Q: What surface does this antibody Fv cover on its target, the N-terminus of replication initiator protein A (RepA) from Enterocloster clostridioformis?

The target sequence is: MTDYMAIDTDLPPYFFFPWFLMDMDLTLTAKLTYALLLDRARLSQLNGWTDKAGRVYIIFPIEKIAEMLGKSMTTAKNVLAELETVGLIERRRQQFSKPNHIYVKLPDGQKFSHP

The starting Fv is: VH: EVQLQQSGPELVQPGASVKISCKTSGYTFTDFAIHWVKQSHGKSLEWIGGIDPFIDFISYKQSFKDKATLTVDKSSSTAYMELNSLTSEDSAVYYCATRGFAYWGQGTLVTVSA VL: DILLTQSPAILSVSPGERVSFSCRASQSVEKTLHWFQQRINGSPRLLIEYISRLQSGIPSRFSGSGSGTDFTLTINSVESEDIADYYCQQFSDGIATFGSGTKLEIK

Folding the sequences together gives this model.
Amino acid sequence: MTDYMAIDTDLPPYFFFPWFLMDMDLTLTAKLTYALLLDRARLSQLNGWTDKAGRVYIIFPIEKIAEMLGKSMTTAKNVLAELETVGLIERRRQQFSKPNHIYVKLPDGQKFSHP
Amino acid sequence: EVQLQQSGPELVQPGASVKISCKTSGYTFTDFAIHWVKQSHGKSLEWIGGIDPFIDFISYKQSFKDKATLTVDKSSSTAYMELNSLTSEDSAVYYCATRGFAYWGQGTLVTVSA
Amino acid sequence: DILLTQSPAILSVSPGERVSFSCRASQSVEKTLHWFQQRINGSPRLLIEYISRLQSGIPSRFSGSGSGTDFTLTINSVESEDIADYYCQQFSDGIATFGSGTKLEIK
């Protein structure tokens, strides 16, 4: 069931989709995935999951990413590679017994154009 | 409002095990890790470990790896810490904390008596 | 394995005085140093994270400073409600360590 948005309707839960993604040559799935990773990184800020330099990291299993996107594991792997290629994430391999860390990166704000 | 409600005091025999609960409310349980901290009477705070309920990732202080076991039950938004092979050195107040260390439970007194 | 040494173990001051708490790390912790207050019979309370970021609801008389291995918590004008134990903490890479603590007494 759906209903009209009215003057007194509260918005449902949401996460940010940064405007700079609209200017980038990325697949739509990669743009959505970046926004999901950024939302988890925001939680890492509050959680204190950081390295010693205070840079936040996340641990986000590929199968969880695929589930949230409604896509295959192969698609999830490909979009993470796409994001890393353009420099929007950095994946760091830990020791073999430890999960990998994903660092979410943001473009230099000096280059943003107003939409 | 974020709240952490811990289970009540425990009086236990040496060699036994105890399982302490930390029920959370006021936030989405999988958003933040749960940390556990020991404080012996009149002594400083000692971090035991932390568990991330989103992926069940667990980190322990090395000295507690064989003493404590951290688990979660996502359906009840509750974290647990089990302490095994109890000795008098395990007598302490145990706290849970979340959203980093911004929110704390009220503490659970564990007394190991002869 | 990082050790946090707090000195002195006890500070005794009059109301209105400025007081400083020292925390020394055994190795550089860069930005990952935090401060806690614990009143008698209370749970620890986060005061400051990342050296100097004051938590919401904490009075502005509290401040933090330092770098590398040497860190300071300061109360500009001590009030009676500030009677407590104070702990520094290092937390990074999923591992936390607390300092030995300093007890603040009011004369």
């Amino acid at each position: 069931m759906t209903d009209y948005m009215a003057i007194d309707t509260d918005l449902p839960p949401y996460f940010f989709f940064p405007w700079f993604l609209m200017d980038m040559d990325l697949t739509l799935t990669a743009k959505l995935t970046y926004a999901l990773l950024l939302d988890r990184a925001r939680l890492s800020q509050l959680n204190g999951w950081t390295d010693k330099a205070g840079r936040v990291y996340i641990i986000f299993p590929i199968e969880k990413i695929a589930e949230m996107l409604g896509k295959s594991m192969t698609t999830a792997k490909n979009v993470l590679a796409e994001l890393e290629t353009v420099g929007l994430i950095e994946r760091r391999r830990q020791q073999f017994s430890k999960p990998n860390h994903i660092y979410v990166k943001l473009p230099d704000g000096q280059k943003f154009s107003h939409p | 409002e974020v709240q952490l409600q811990q289970s009540g005091p425990e009086l236990v025999q040496p060699g036994a095990s105890v399982k302490i609960s930390c029920k959370t409310s006021g936030y989405t349980f999988t958003d933040f890790a749960i940390h556990w901290v020991k404080q012996s009477h009149g002594k400083s705070l000692e971090w035991i470990g932390g568990i991330d309920p989103f992926i069940d990732f667990i980190s322990y202080k090395q000295s507690f790896k064989d003493k404590a076991t951290l688990t979660v039950d996502k359906s009840s938004s509750t974290a647990y810490m089990e302490l095994n092979s109890l000795t008098s050195e395990d007598s302490a107040v145990y706290y849970c904390a979340t959203r980093g260390f911004a929110y704390w439970g009220q503490g659970t007194l564990v007394t190991v008596s002869a | 394995d990082i050790l946090l040494t707090q000195s002195p173990a006890i500070l005794s001051v009059s109301p209105g005085e400025r007081v400083s708490f020292s925390c020394r790390a055994s190795q550089s912790v860069e930005k990952t140093l935090h401060w806690f207050q614990q009143r008698i019979n209370g749970s620890p309370r986060l005061l400051i994270e990342y050296i100097s970021r004051l938590q919401s609801g904490i009075p502005s008389r509290f401040s933090g400073s330092g770098s590398g291995t040497d860190f300071t918590l300061t109360i500009n004008s001590v009030e009676s409600e500030d009677i407590a134990d104070y702990y520094c903490q290092q937390f990074s890479d999923g591992i936390a360590t607390f300092g030995s603590g300093t007890k603040l007494e009011i004369k």

A: It covers the end of a helix, the loop that follows, and a neighbouring patch rich in nonpolar side chains. All structures and outcomes here are model predictions, untested by experiment. H: and L: mark the binder's heavy and light chains, and target residues have no prefix. Numbering runs sequentially along each chain, without an antibody scheme.

Q: The first round is H:F32W, in CDR-H1, where the phenylalanine rests against L43, L46 and N47. What happens?

A: Predicted binding is weaker, and the model cannot place the Fv reliably. The larger indole may not fit against the helix end.

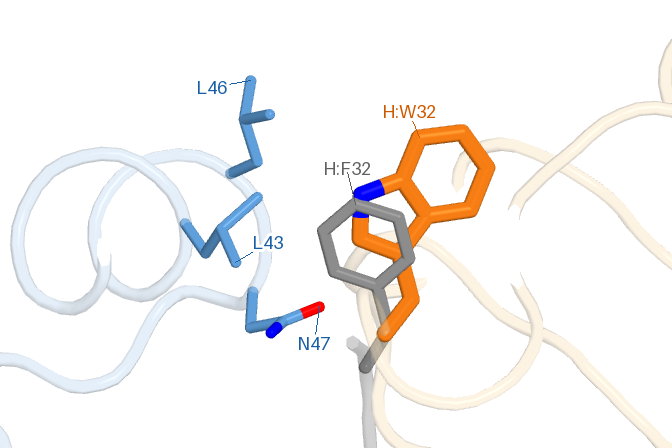
H:F32W beside L43, L46 and N47, with the old side chain gray, the new one orange and target residues blue. Here and below, any dashes link polar atoms that lie close in one sampled model; only those that persist from model to model count as bonds in the text.

Q: What about L:T32K, in CDR-L1? The threonine touches K52.

A: It scores below the starting design, again without a dependable bound structure. Repulsion between the new lysine and K52 is a plausible cause.

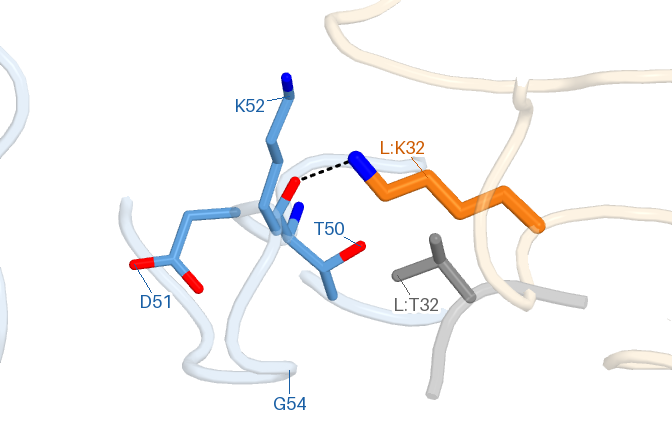
L:T32K with target residues T50, D51, K52 and G54.

Q: And L:Y50L, replacing the CDR-L2 tyrosine that lies against T50?

A: It is predicted to be tolerated, with no real gain, so the starting design stays. Leucine finds no lasting contact, and backbone hydrogen bonds to L46 and K52 disappear, while L:E30 reaches A53. The tyrosine seems dispensable.

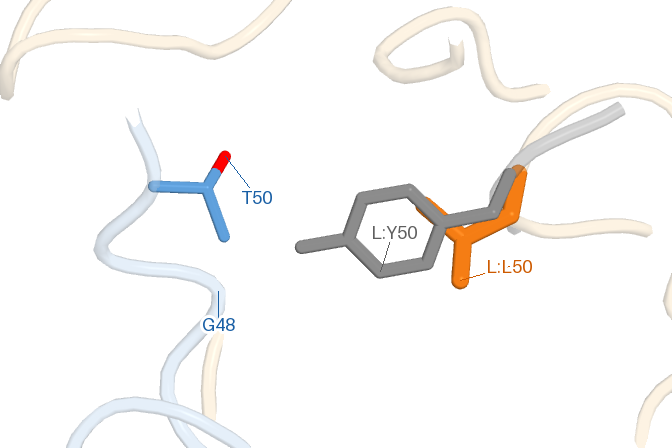
L:Y50L with target residues G48 and T50.

Q: Next is H:F32L/H:R99F/L:Y50W. The old residues touch the helix end, L46 and T50, respectively. How does it fare?

A: It is a better predicted binder and becomes the best design so far. H:L32 keeps L46 and N47, H:F99 in CDR-H3 meets L46, and L:W50 spans T50 and G54, although backbone hydrogen bonds to N47 and K52 are lost. A nonpolar neighbour may suit L46 better than arginine does, but no single replacement can take the credit.

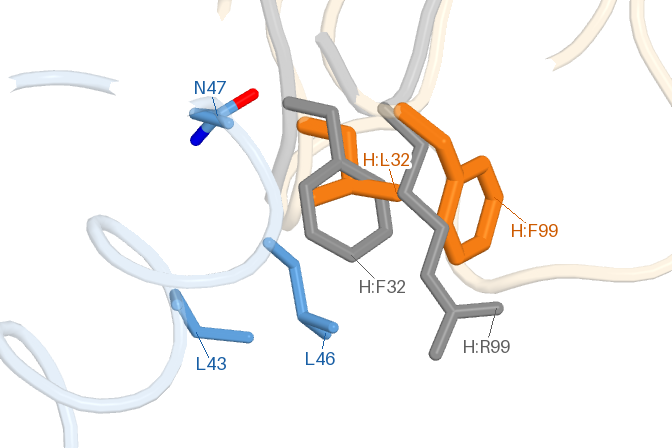
H:F32L/H:R99F with target residues L43, L46 and N47.

Q: From there, what does H:L32Q/H:F54R/L:F91L do? H:L32 touches L46 and N47, H:F54 in CDR-H2 sits against R40, F60 and K64, and L:F91 in CDR-L3 covers G48 and W49.

A: Predicted binding is far weaker, and no reliable arrangement emerges. Losing both rings probably costs packing, and the arginine would face positively charged R40 and K64, but these effects cannot be separated.

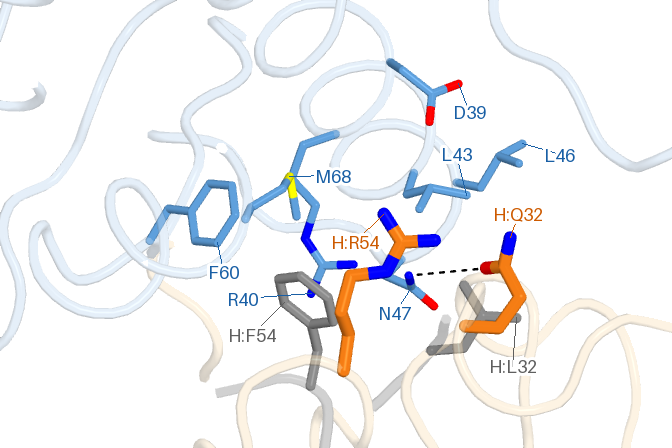
H:L32Q/H:F54R with target residues including R40, L46, N47 and F60.

Q: How about H:L32V/L:S28I/L:T32I? The leucine contacts L46 and N47, while L:S28 grazes K52 and L:T32 rests on it.

A: It scores below the best design so far. Valine retains only L46, L:I28 has no persistent partner, and L:I32 shifts to T50. H:D52 gains a salt bridge to R40, but H:A33 and L:F91 both lose W49, which may outweigh that gain.

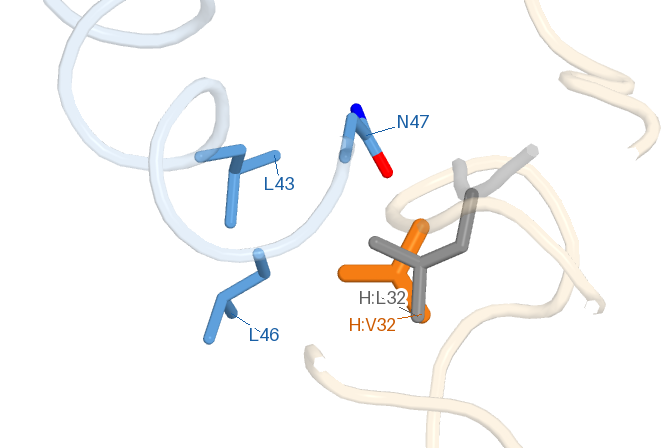
H:L32V with target residues L43, L46 and N47.

Q: Now take H:T30D/H:L32R/L:S28D/L:F91N. H:T30 and L:S28 only brush R40 and K52, respectively, while H:L32 meets L46 and N47, and L:F91 meets G48 and W49.

A: This design is much less likely to bind, by the model, and its placement is too uncertain to read contacts. Putting polar groups where leucine and phenylalanine provide packing is a likely cost.

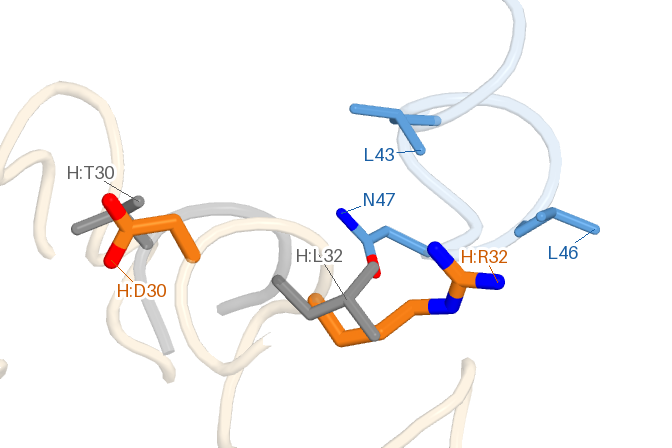
H:T30D/H:L32R with target residues L43, L46 and N47.

Q: What of H:A33S? This CDR-H1 alanine touches W49 and makes a backbone hydrogen bond to N47.

A: The replacement is predicted to be damaging. Serine keeps both interactions and adds a hydrogen bond to W49, so the contacts alone do not explain it. Perhaps stripping water from the hydroxyl costs more than the new bond returns.

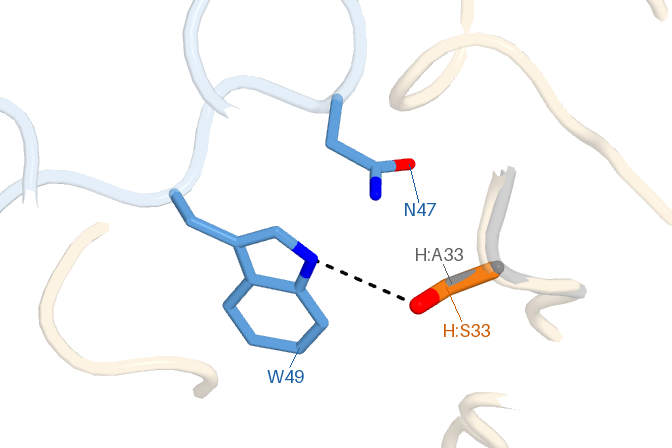
H:A33S with target residues N47 and W49.

Q: And H:A33I, at the same alanine beside N47 and W49?

A: Predicted binding is stronger, and the replacement is carried forward. Isoleucine keeps the backbone bond and packs against both residues. H:D31 regains its bond to N47 and H:F57 reaches W49, though L:G94 loses its bond to Y57. Set against serine, this suggests a space that favors nonpolar bulk.

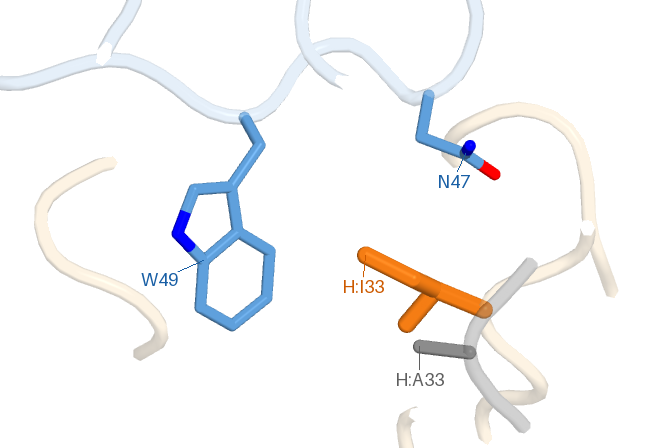
H:A33I with target residues N47 and W49.

Q: What does H:F99L do, where the ring leans on L46?

A: It scores about level with the best design so far, so phenylalanine stays. Leucine also contacts L46, suggesting that this contact needs no aromatic ring.

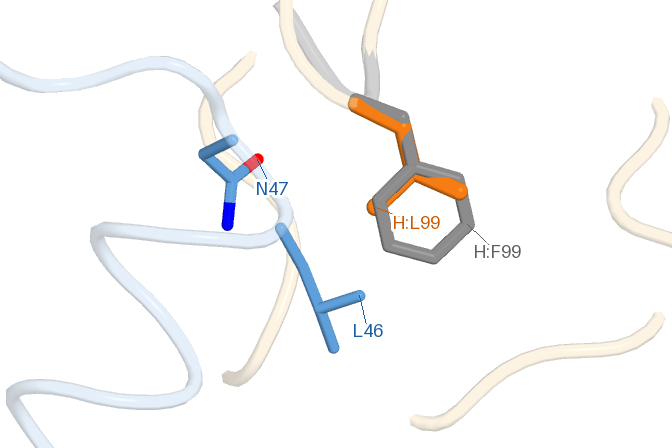
H:F99L with target residues L46 and N47.

Q: Next door is H:G100L. In the current design, the glycine's backbone hydrogen bonds to that of N47. What follows?

A: The result is a poorer predicted binder. Leucine touches N47 and G48, and L:W50 also reaches G48, but the backbone bond is gone. A bulky side chain may keep CDR-H3 from settling closely against the target.

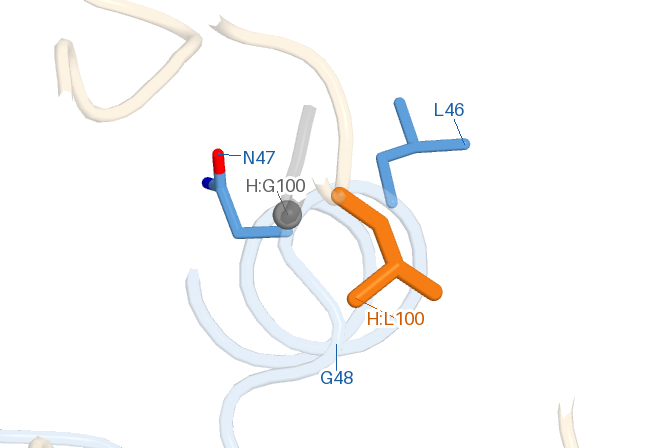
H:G100L with target residues L46, N47 and G48.

Q: Consider H:L32G/H:F99Y/L:F91G/L:S92L. H:L32 now just grazes N47, H:F99 touches L46, L:F91 covers G48 and W49, and L:S92 meets D51 and K52.

A: It scores far below the best design so far. H:G32 and H:Y99 only skim the helix end, L:G91 loses W49, and L:L92 keeps K52 alone. Thinner packing around L46 and W49 probably contributes, especially as H:F57 also leaves W49.

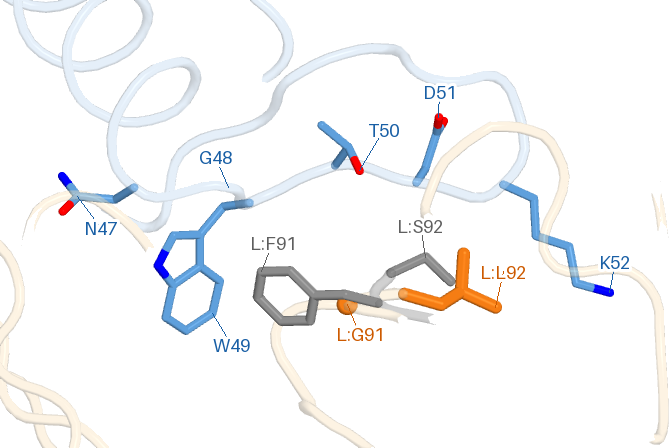
L:F91G/L:S92L with the target stretch from N47 to K52.

Q: What about H:L32F/L:F91W/L:S92Q? Again, the old residues lie by N47, by G48 and W49, and by D51 and K52.

A: Predicted binding is much weaker. H:F32 reaches L43 and L46, L:W91 trades W49 for L46 and N47, and L:Q92 keeps only K52. L:Q27 and L:T32 lose K52. The larger rings may shift the light chain along the loop, though no replacement is isolated here.

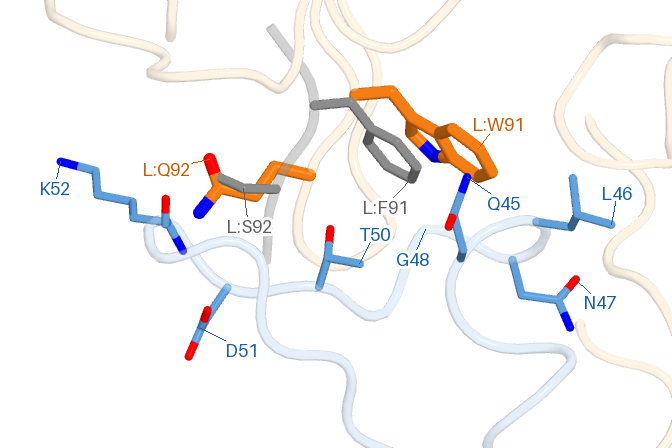
L:F91W/L:S92Q with target residues including L46, N47, G48 and K52.

Q: The next round is H:F99L/H:G100S/L:S92E/L:G94E. Beforehand, H:F99 touches L46, H:G100 bonds to N47, L:S92 meets D51 and K52, and L:G94 hardly reaches W49 and Y57. How does it compare?

A: It is more likely to bind, by the model, and all four replacements are kept. H:L99 holds L46, H:S100 touches N47, and L:E92 lies against the oppositely charged K52. L:E94 packs against W49, Y57 and I59, with a backbone hydrogen bond to Y57 and side-chain bonds to Y57 and H101. Filling the room left by glycine there is an appealing explanation, but the gain belongs to the set.

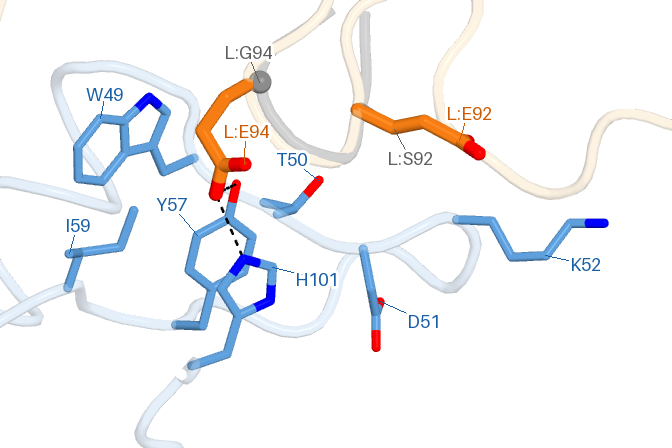
L:S92E/L:G94E with target residues including W49, K52, Y57, I59 and H101.

Q: On that design, what does H:I33T do? The isoleucine packs against N47 and W49.

A: It is predicted to be damaging. Threonine keeps the backbone bond to N47 but loses both packing contacts, and L:E94 slips off W49. As with serine, a small polar side chain appears ill suited here.

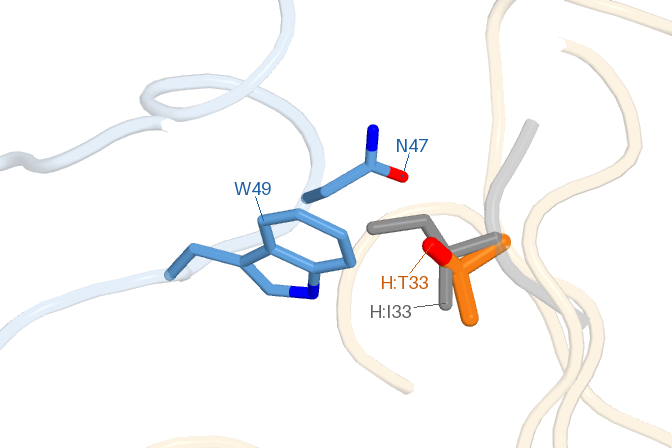
H:I33T with target residues N47 and W49.

Q: And H:D31I/L:K31M/L:E94Q? H:D31 touches L43 and bonds to N47, L:K31 touches A53 and bonds to K52, and L:E94 engages W49, Y57, I59 and H101.

A: This is a far poorer predicted binder. H:I31 and L:M31 preserve their predecessors' contacts, whereas L:Q94 loses I59, H101 and the backbone bond to Y57. L:D93 also leaves H101. That points to a role for the glutamate's carboxylate, though the other two replacements remove charges as well.

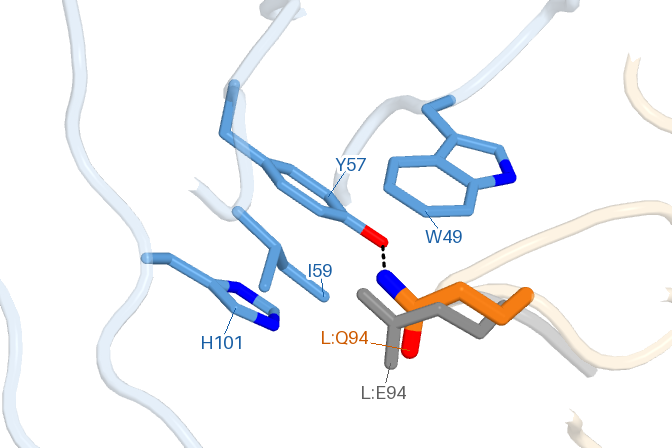
L:E94Q with target residues W49, Y57, I59 and H101.

Q: Which design is best overall?

A: It is the one carrying H:F32L/H:A33I/H:R99L/H:G100S/L:Y50W/L:S92E/L:G94E. Its predicted binding is far stronger than the starting design's, and its interface is modelled with confidence.

Its sequence is: VH: EVQLQQSGPELVQPGASVKISCKTSGYTFTDLIIHWVKQSHGKSLEWIGGIDPFIDFISYKQSFKDKATLTVDKSSSTAYMELNSLTSEDSAVYYCATLSFAYWGQGTLVTVSA VL: DILLTQSPAILSVSPGERVSFSCRASQSVEKTLHWFQQRINGSPRLLIEWISRLQSGIPSRFSGSGSGTDFTLTINSVESEDIADYYCQQFEDEIATFGSGTKLEIK

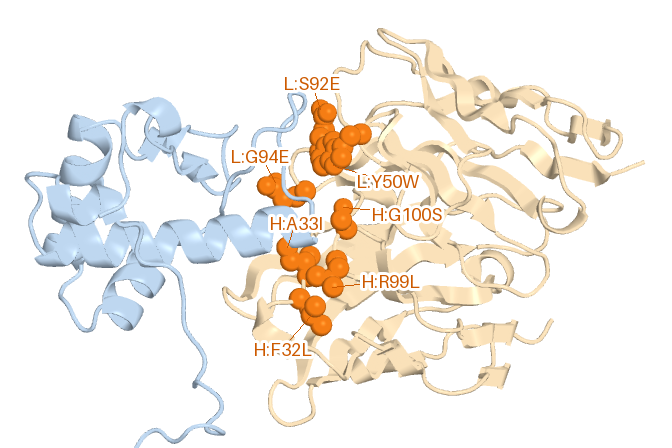
The whole final complex, with the target pale blue, the binder pale orange and side chains that differ from the start as orange spheres.

Q: So what does this target want from a binder?

A: The predictions favor close nonpolar packing around W49, together with backbone hydrogen bonds to N47, T50 and K52. The clearest lesson is at H:33, where isoleucine scores above alanine and threonine, and serine below alanine. Leucine or phenylalanine at H:99 serves L46, while H:F54, H:I55 and H:F57 cover the patch around I59, F60 and P61.

With less certainty, because the evidence comes from combined replacements, they favor glutamate at L:94 facing Y57 and H101, glutamate at L:92 beside K52, and phenylalanine at L:91. Every design that replaces that phenylalanine scores far lower.

They argue against tryptophan at H:32, hydroxyl side chains at H:33, leucine's bulk at H:100 and lysine at L:32. An added contact or hydrogen bond is not enough on its own, since the side chain's size and polarity also have to suit the site.